Designing a minibinder against a carboxymuconolactone decarboxylase family protein

This site asks a binder to cover a long helical stretch of aliphatic and aromatic side chains while also satisfying the serines, amides and charged groups around it. Burying nonpolar surface is generally favorable, but burying a polar group without a partner is costly. The target is a carboxymuconolactone decarboxylase family protein from Actinomycetes, and the binder has 75 residues in three helices.

Target sequence: MRNSTCTVQCGTSAPRLRVRSRAPCHMRISQLNACACCLSIHVRDALEADETQQHIVVLPAWRDTELFTDQERAALTLAESLVKLPDSRRQDLDYGETARFLSPEQLSVISWASIVMNAFNLVSIVSRHHTPPRHNPPSSHRDGDSSQ

Starting binder: MSLEEIVMKQTKKQIERFEKNMNLSEKEQKKYRKLFREEAEENKEQLKELFESGKGSEEVEEDIKVLELLIELVK

Predicted complex (target, then binder):
Amino acid sequence: MRNSTCTVQCGTSAPRLRVRSRAPCHMRISQLNACACCLSIHVRDALEADETQQHIVVLPAWRDTELFTDQERAALTLAESLVKLPDSRRQDLDYGETARFLSPEQLSVISWASIVMNAFNLVSIVSRHHTPPRHNPPSSHRDGDSSQ
Amino acid sequence: MSLEEIVMKQTKKQIERFEKNMNLSEKEQKKYRKLFREEAEENKEQLKELFESGKGSEEVEEDIKVLELLIELVK
Repeated sequence: MRNSTCTVQCGTSAPRLRVRSRAPCHMRISQLNACACCLSIHVRDALEADETQQHIVVLPAWRDTELFTDQERAALTLAESLVKLPDSRRQDLDYGETARFLSPEQLSVISWASIVMNAFNLVSIVSRHHTPPRHNPPSSHRDGDSSQ
Repeated sequence: MSLEEIVMKQTKKQIERFEKNMNLSEKEQKKYRKLFREEAEENKEQLKELFESGKGSEEVEEDIKVLELLIELVK
């Protein structure tokens, strides 16, 4: 079993702050940054933590589904707002939504985890962009070509 | 400007936004920065152990450097 190179666990060691909503934030930030390496790791980790494939695949549309708890939705709002840094009025609104569902300690943990993950993503993307591996196309199996 | 400068400049804005979001006094800012530094140091130590075990890669080494920069940023 190959070890992942993006194995940083930000704030998961605190027993009282076991925040499952942090895993969606790591994955979501990696989606926003299009970091393939980080996405692969976060998807694997989510599946090992018993997240469903539906939960993982629907994550980009998290606002339009009830698959995520109020705390998870709050964490995702905060993470996206911190990463995107929209104008100040929008950030105030985003934070107001978040603060209703998370304690100050949870807000701190999620905020720092998001900031750290974003920094890792950006460095990872640029480091690999200079000599990207050959694009690996979808499976060469063509269902329409081999069907009856 | 270098990638590190861009990342650190953006990260600084994100930290300032967090502190503004929580309406933190200077004392509270110091408290939360200390908590972040402690967690980042713990994560850095875990990565160093992975690197020293021979399972390290350039990405692990890069992650360690990112953590060091972030720790310095919040002193």

All structures and outcomes here come from computation, and none has been measured in an experiment.

In the starting model, binder helix 1 supplies Q14, which hydrogen bonds to the backbone of target L82, and R17, which forms a salt bridge with target D92. Binder I15, F18, F36 and V74 gather around target W112, while helix 3 covers target V116, F120 and V123. Each mutant is made from and compared with the incumbent, meaning the best design so far. Mutations always refer to the binder.

With Q14->N and K55->S, the modelled interface deteriorates sharply, and no reliable pose emerges. Besides its hydrogen bond, binder Q14 rests against target L85 and I115, whereas binder K55 sits in a loop without lasting contact. Asparagine keeps the amide but is a carbon shorter, so it may fail to reach the target backbone.

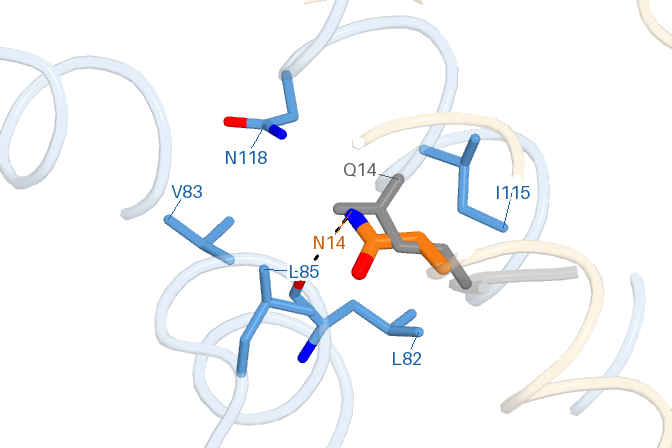
Q14->N near target L82, V83, L85, I115 and N118, with the old side chain gray, the new one orange and target residues blue. Here and below, any dashes link polar atoms that lie close in one sampled model; the text follows the consensus of the predictions, so the two can differ.

Pairing Q14->E with L67->A also makes the modelled interface deteriorate greatly, leaving the binder's placement uncertain. Glutamate has glutamine's length, but its charged side chain cannot donate a hydrogen bond to a carbonyl. Alanine removes most of the helix 3 side chain that meets target F120. Either change could be responsible.

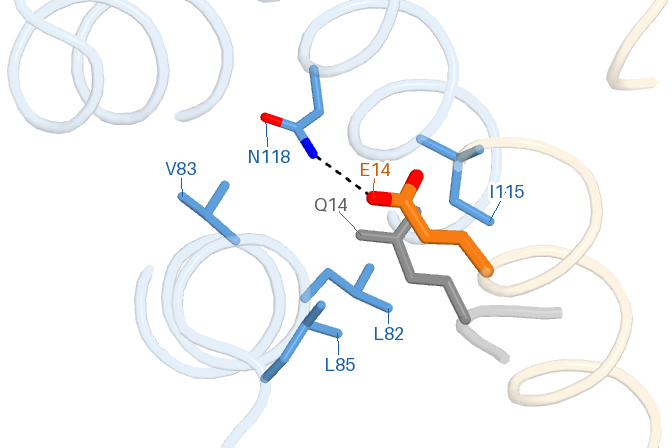
Q14->E beside target L82, V83, L85, I115 and N118.

The next mutant carries M22->V and N43->E, and the modelled interface deteriorates. The binder shifts, with its residue 22 keeping target Y95 but exchanging target P104 for L107. Binder position 43 only grazes the target in either form. Binder L3 loses target V126, so the cost may partly lie away from the mutations.

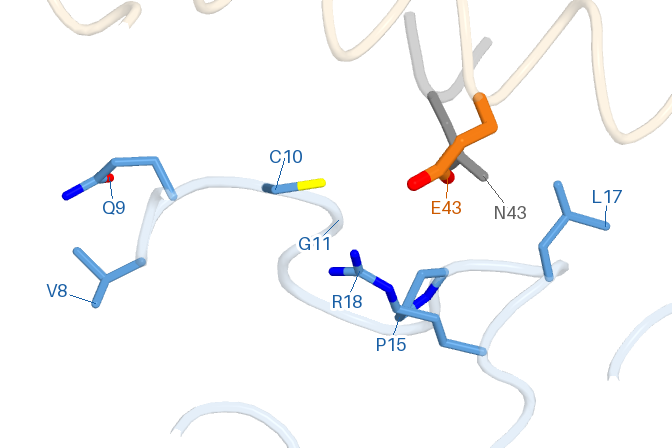
N43->E with target Q9, G11, L17 and R18.

Under I15->N and L67->V, the modelled interface deteriorates severely, with no dependable pose to inspect. In the incumbent, these positions lie against target W112 and F120, respectively. A polar amide and a shorter branched side chain plausibly cover those rings less well.

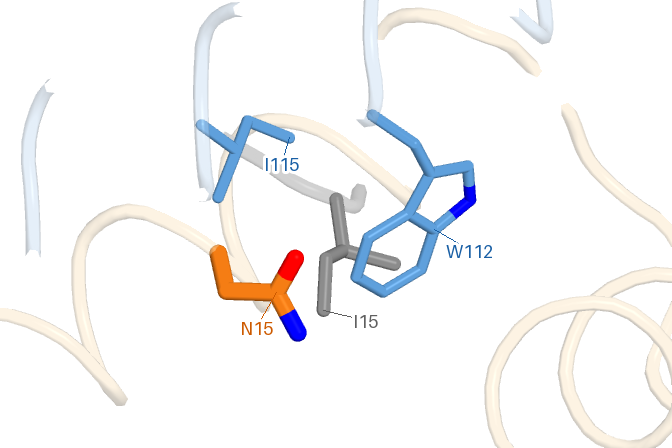
I15->N next to target W112 and I115.

With Y32->K and Q46->H, both in helix 2, the modelled interface improves, and this mutant becomes the incumbent. Binder Y32 sits against target S108, whereas the lysine reaches target W112, whose ring can suit both a methylene chain and a positive charge. Binder position 46 goes from no steady contact to brushing target T7. The pose also moves: binder Q14 gains a hydrogen bond to the backbone of target V83 and binder V7 meets target V126, although binder L3 and E62 leave target V123. The lysine is a tempting explanation, but neither mutation is tested alone.

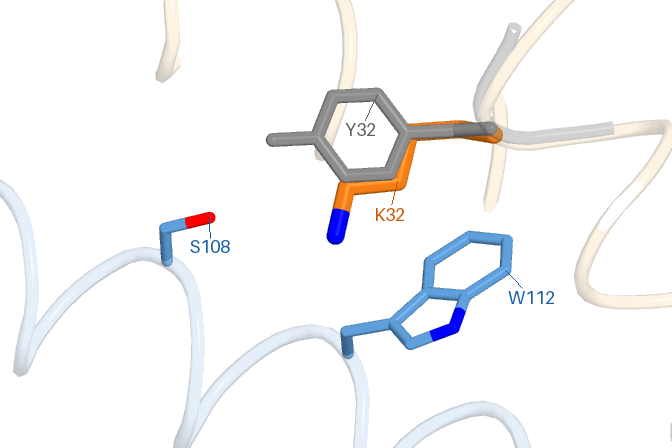
Y32->K with target S108 and W112, the old binder superimposed on the new pose.

Adding K13->R and A40->M leaves the modelled interface essentially unchanged, so neither is kept. Arginine lies on target L85 just as lysine does. Binder A40 contacts target F120, while the methionine merely skims target V116. Elsewhere, new nonpolar contacts may offset the hydrogen bonds that binder Q14 loses to target V83 and N118.

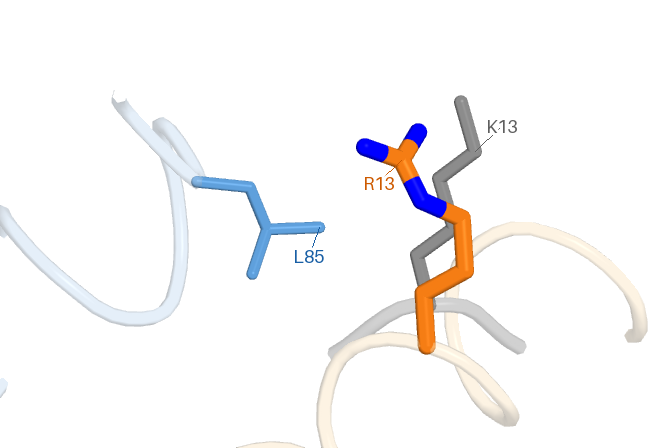
K13->R alongside target L85.

When A40->S comes with L70->R, the modelled interface deteriorates sharply. Both positions lose target F120, and the arginine settles against target V116 in a shifted pose. Putting a hydroxyl and a charge where nonpolar side chains covered a phenyl ring is probably a poor trade.

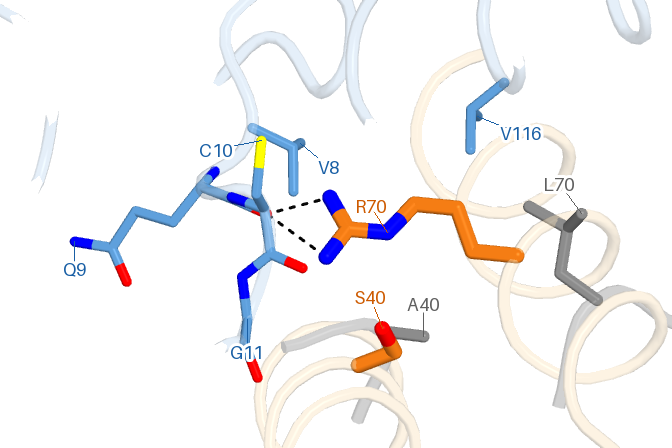
L70->R and A40->S with target V8, Q9, C10, G11 and V116, the old binder superimposed on the new pose.

I15->L together with M22->R makes the modelled interface deteriorate greatly, and the binder cannot be placed with confidence. In the incumbent, binder I15 only grazes target I115, while binder M22 nestles among target Y95, L107 and S108. That partly nonpolar patch may reject arginine's charge, though the altered branching at position 15 could matter too.

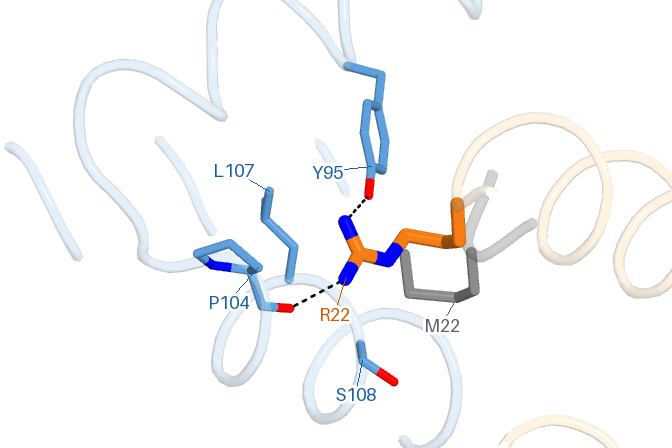
M22->R among target Y95, P104, L107 and S108.

For E4->N with L47->Y, the modelled interface deteriorates. Binder E4 touches target H130 and binder L47 touches target V8, but neither replacement finds a steady partner. As the binder moves, its Q14 also loses the bond to target V83, and the packing gained elsewhere apparently does not compensate.

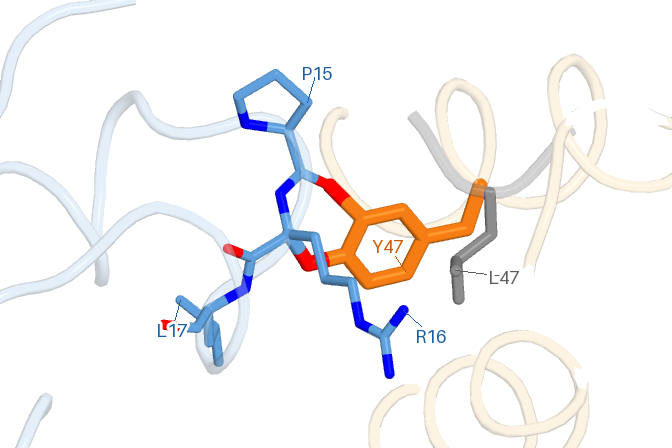
L47->Y near target P15, R16 and L17, the old binder superimposed on the new pose.

L50->F and V60->L come next, and again the modelled interface deteriorates. Neither position holds a steady target contact before or after, so direct contacts do not explain this. Larger side chains might alter how helices 2 and 3 fit together, and in the shifted pose binder V7 leaves target L122 and V126.

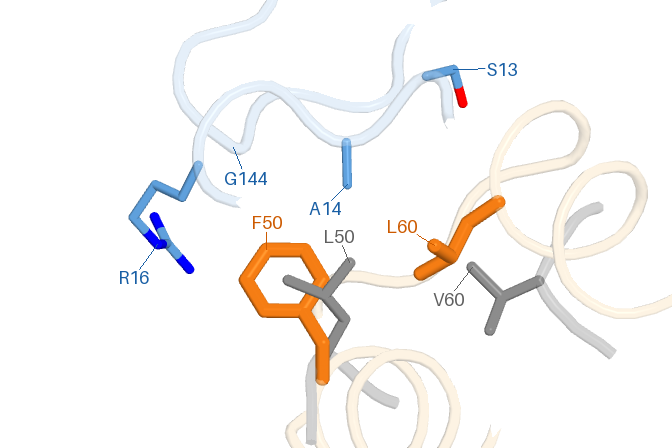
L50->F and V60->L with target S13, A14, R16 and G144, the old binder superimposed on the new pose.

Combining V7->L with Q14->E causes the modelled interface to deteriorate severely, with no trustworthy pose. In the incumbent, binder V7 covers target L122 and V126, and binder Q14 hydrogen bonds to target N118 and the V83 backbone. Glutamate at position 14 has now fared badly with different partner mutations, which strengthens the suspicion that this spot needs a neutral hydrogen bond donor.

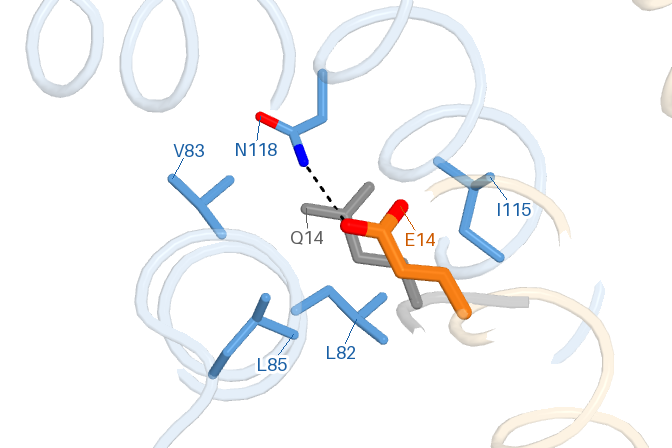
Q14->E amid target L82, V83, L85, I115 and N118.

With L50->I and L67->F, the modelled interface holds about level, and the incumbent stays. The isoleucine makes a faint new contact with target T7. Phenylalanine keeps leucine's contacts with target F120 and V123 and adds target V8. Binder position 67 thus seems to tolerate extra bulk, whereas both mutants that shrank it did badly, albeit with other mutations present.

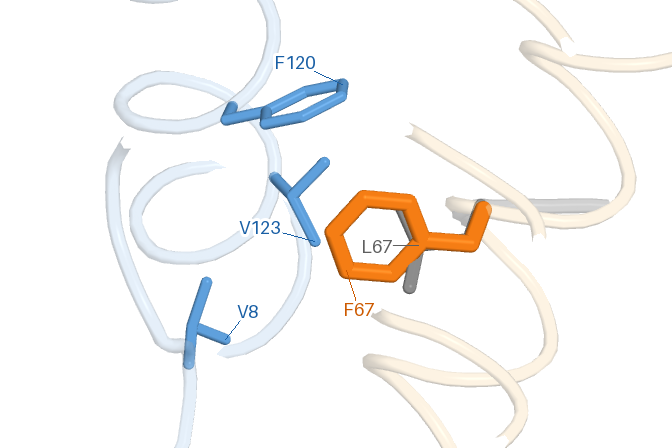
L67->F with target V8, F120 and V123.

After E4->L and N21->Y, the modelled interface deteriorates sharply. Binder position 4 loses target H130. Tyrosine still lies against target Y95 but lacks the backbone hydrogen bond that binder N21 makes there, and binder Q14 loses its bonds to target V83 and N118. The bulky ring may push helix 1 out of position.

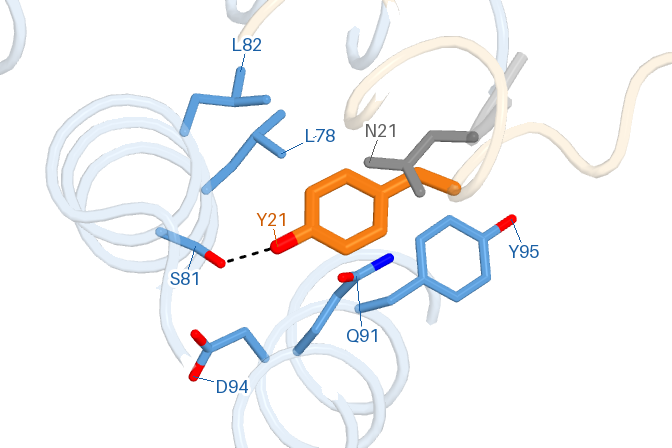
N21->Y near target L82, Q91, D94 and Y95.

In the mutant bearing Q14->M and A40->I, the modelled interface deteriorates. Methionine fits against target L82, V83, I115 and N118 without glutamine's hydrogen bonds, which suggests that filling the space is only part of the job. Binder position 40 also gives up target F120 for a glancing contact with target L17, and binder K32 leaves target W112, so the cause may be shared.

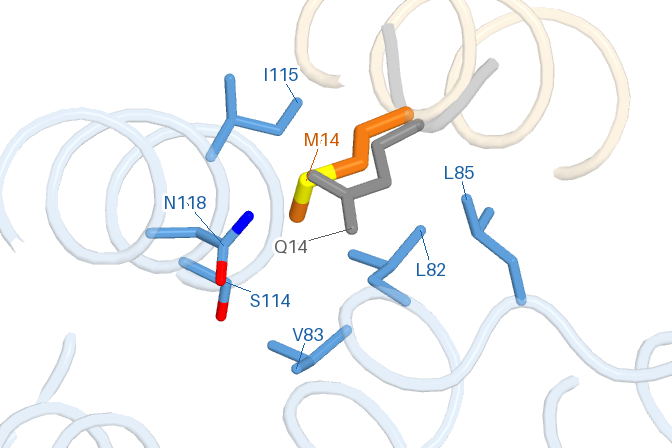
Q14->M surrounded by target L82, V83, L85, I115 and N118.

With K20->R and V66->N, the modelled interface improves, and both pass into the incumbent. Binder position 20 merely loses a faint contact with target S88. On helix 3, valine's packing against target V123 and V126 gives way to a hydrogen bond from asparagine to target S127, and binder E62 gains a backbone hydrogen bond with that serine. An amide plausibly suits this spot because the target's nonpolar stretch ends here in a hydroxyl.

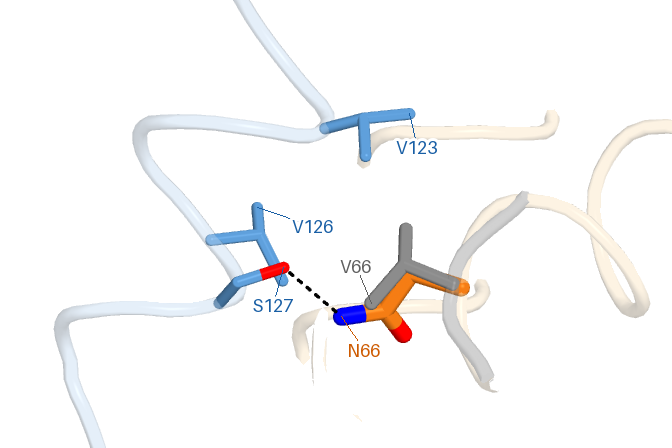
V66->N beside target V123, V126 and S127.

E4->M and F18->V follow, and the modelled interface improves, so both are kept. Binder E4, which by now rests on target V126, becomes a methionine spanning target V123 and V126, a likely better match for two valines than a carboxylate. At binder position 18, valine retains target S111, W112 and I115 while exchanging target S108 for L82. Binder I15 and E19 gain contacts with target I115 and W112, respectively, perhaps because the smaller side chain lets helix 1 settle differently. The two contributions cannot be separated.

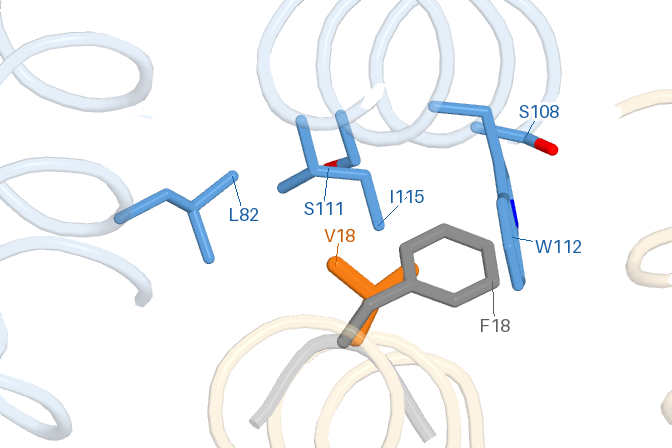
F18->V with target L82, S108, S111, W112 and I115.

That mutant is the best design overall, carrying E4->M, F18->V, K20->R, Y32->K, Q46->H and V66->N. Its modelled interface is greatly improved over the start and is predicted with confidence.

Final binder: MSLMEIVMKQTKKQIERVERNMNLSEKEQKKKRKLFREEAEENKEHLKELFESGKGSEEVEEDIKNLELLIELVK

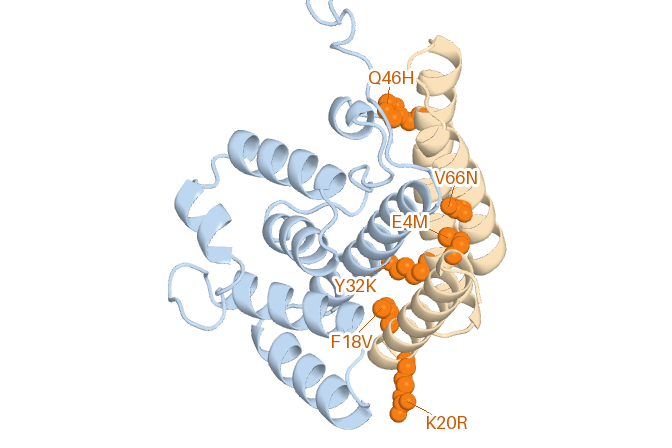
The whole final complex, with the target pale blue, the binder pale orange and side chains that differ from the start as orange spheres.

The predictions favor a binder that covers the target's central helix with nonpolar groups. Binder I15, V18 and F36, helped by the long side chain of K32, enclose target W112. Binder A40, L67 and L70 cover target F120, with alanine the best tested choice at position 40 and either leucine or phenylalanine acceptable at 67. Binder L3, M4 and V7 take the patch around target L122, V123 and V126, while binder M22 lies by target Y95 and L107.

Around that core, they favor well-placed polar groups: glutamine at binder position 14 for target N118 and the L82 and V83 backbone, asparagine at binder 21 for target Y95, and asparagine at binder 66 for target S127. Binder R17 and D63 form salt bridges with target D92 and R128, though neither is varied. Since every mutant is a pair, the cautions are inferences: avoid shortening, charging or removing the amide at binder position 14, putting arginine at 22 or 70, making 15 polar, shrinking 67, or crowding 21 with a ring.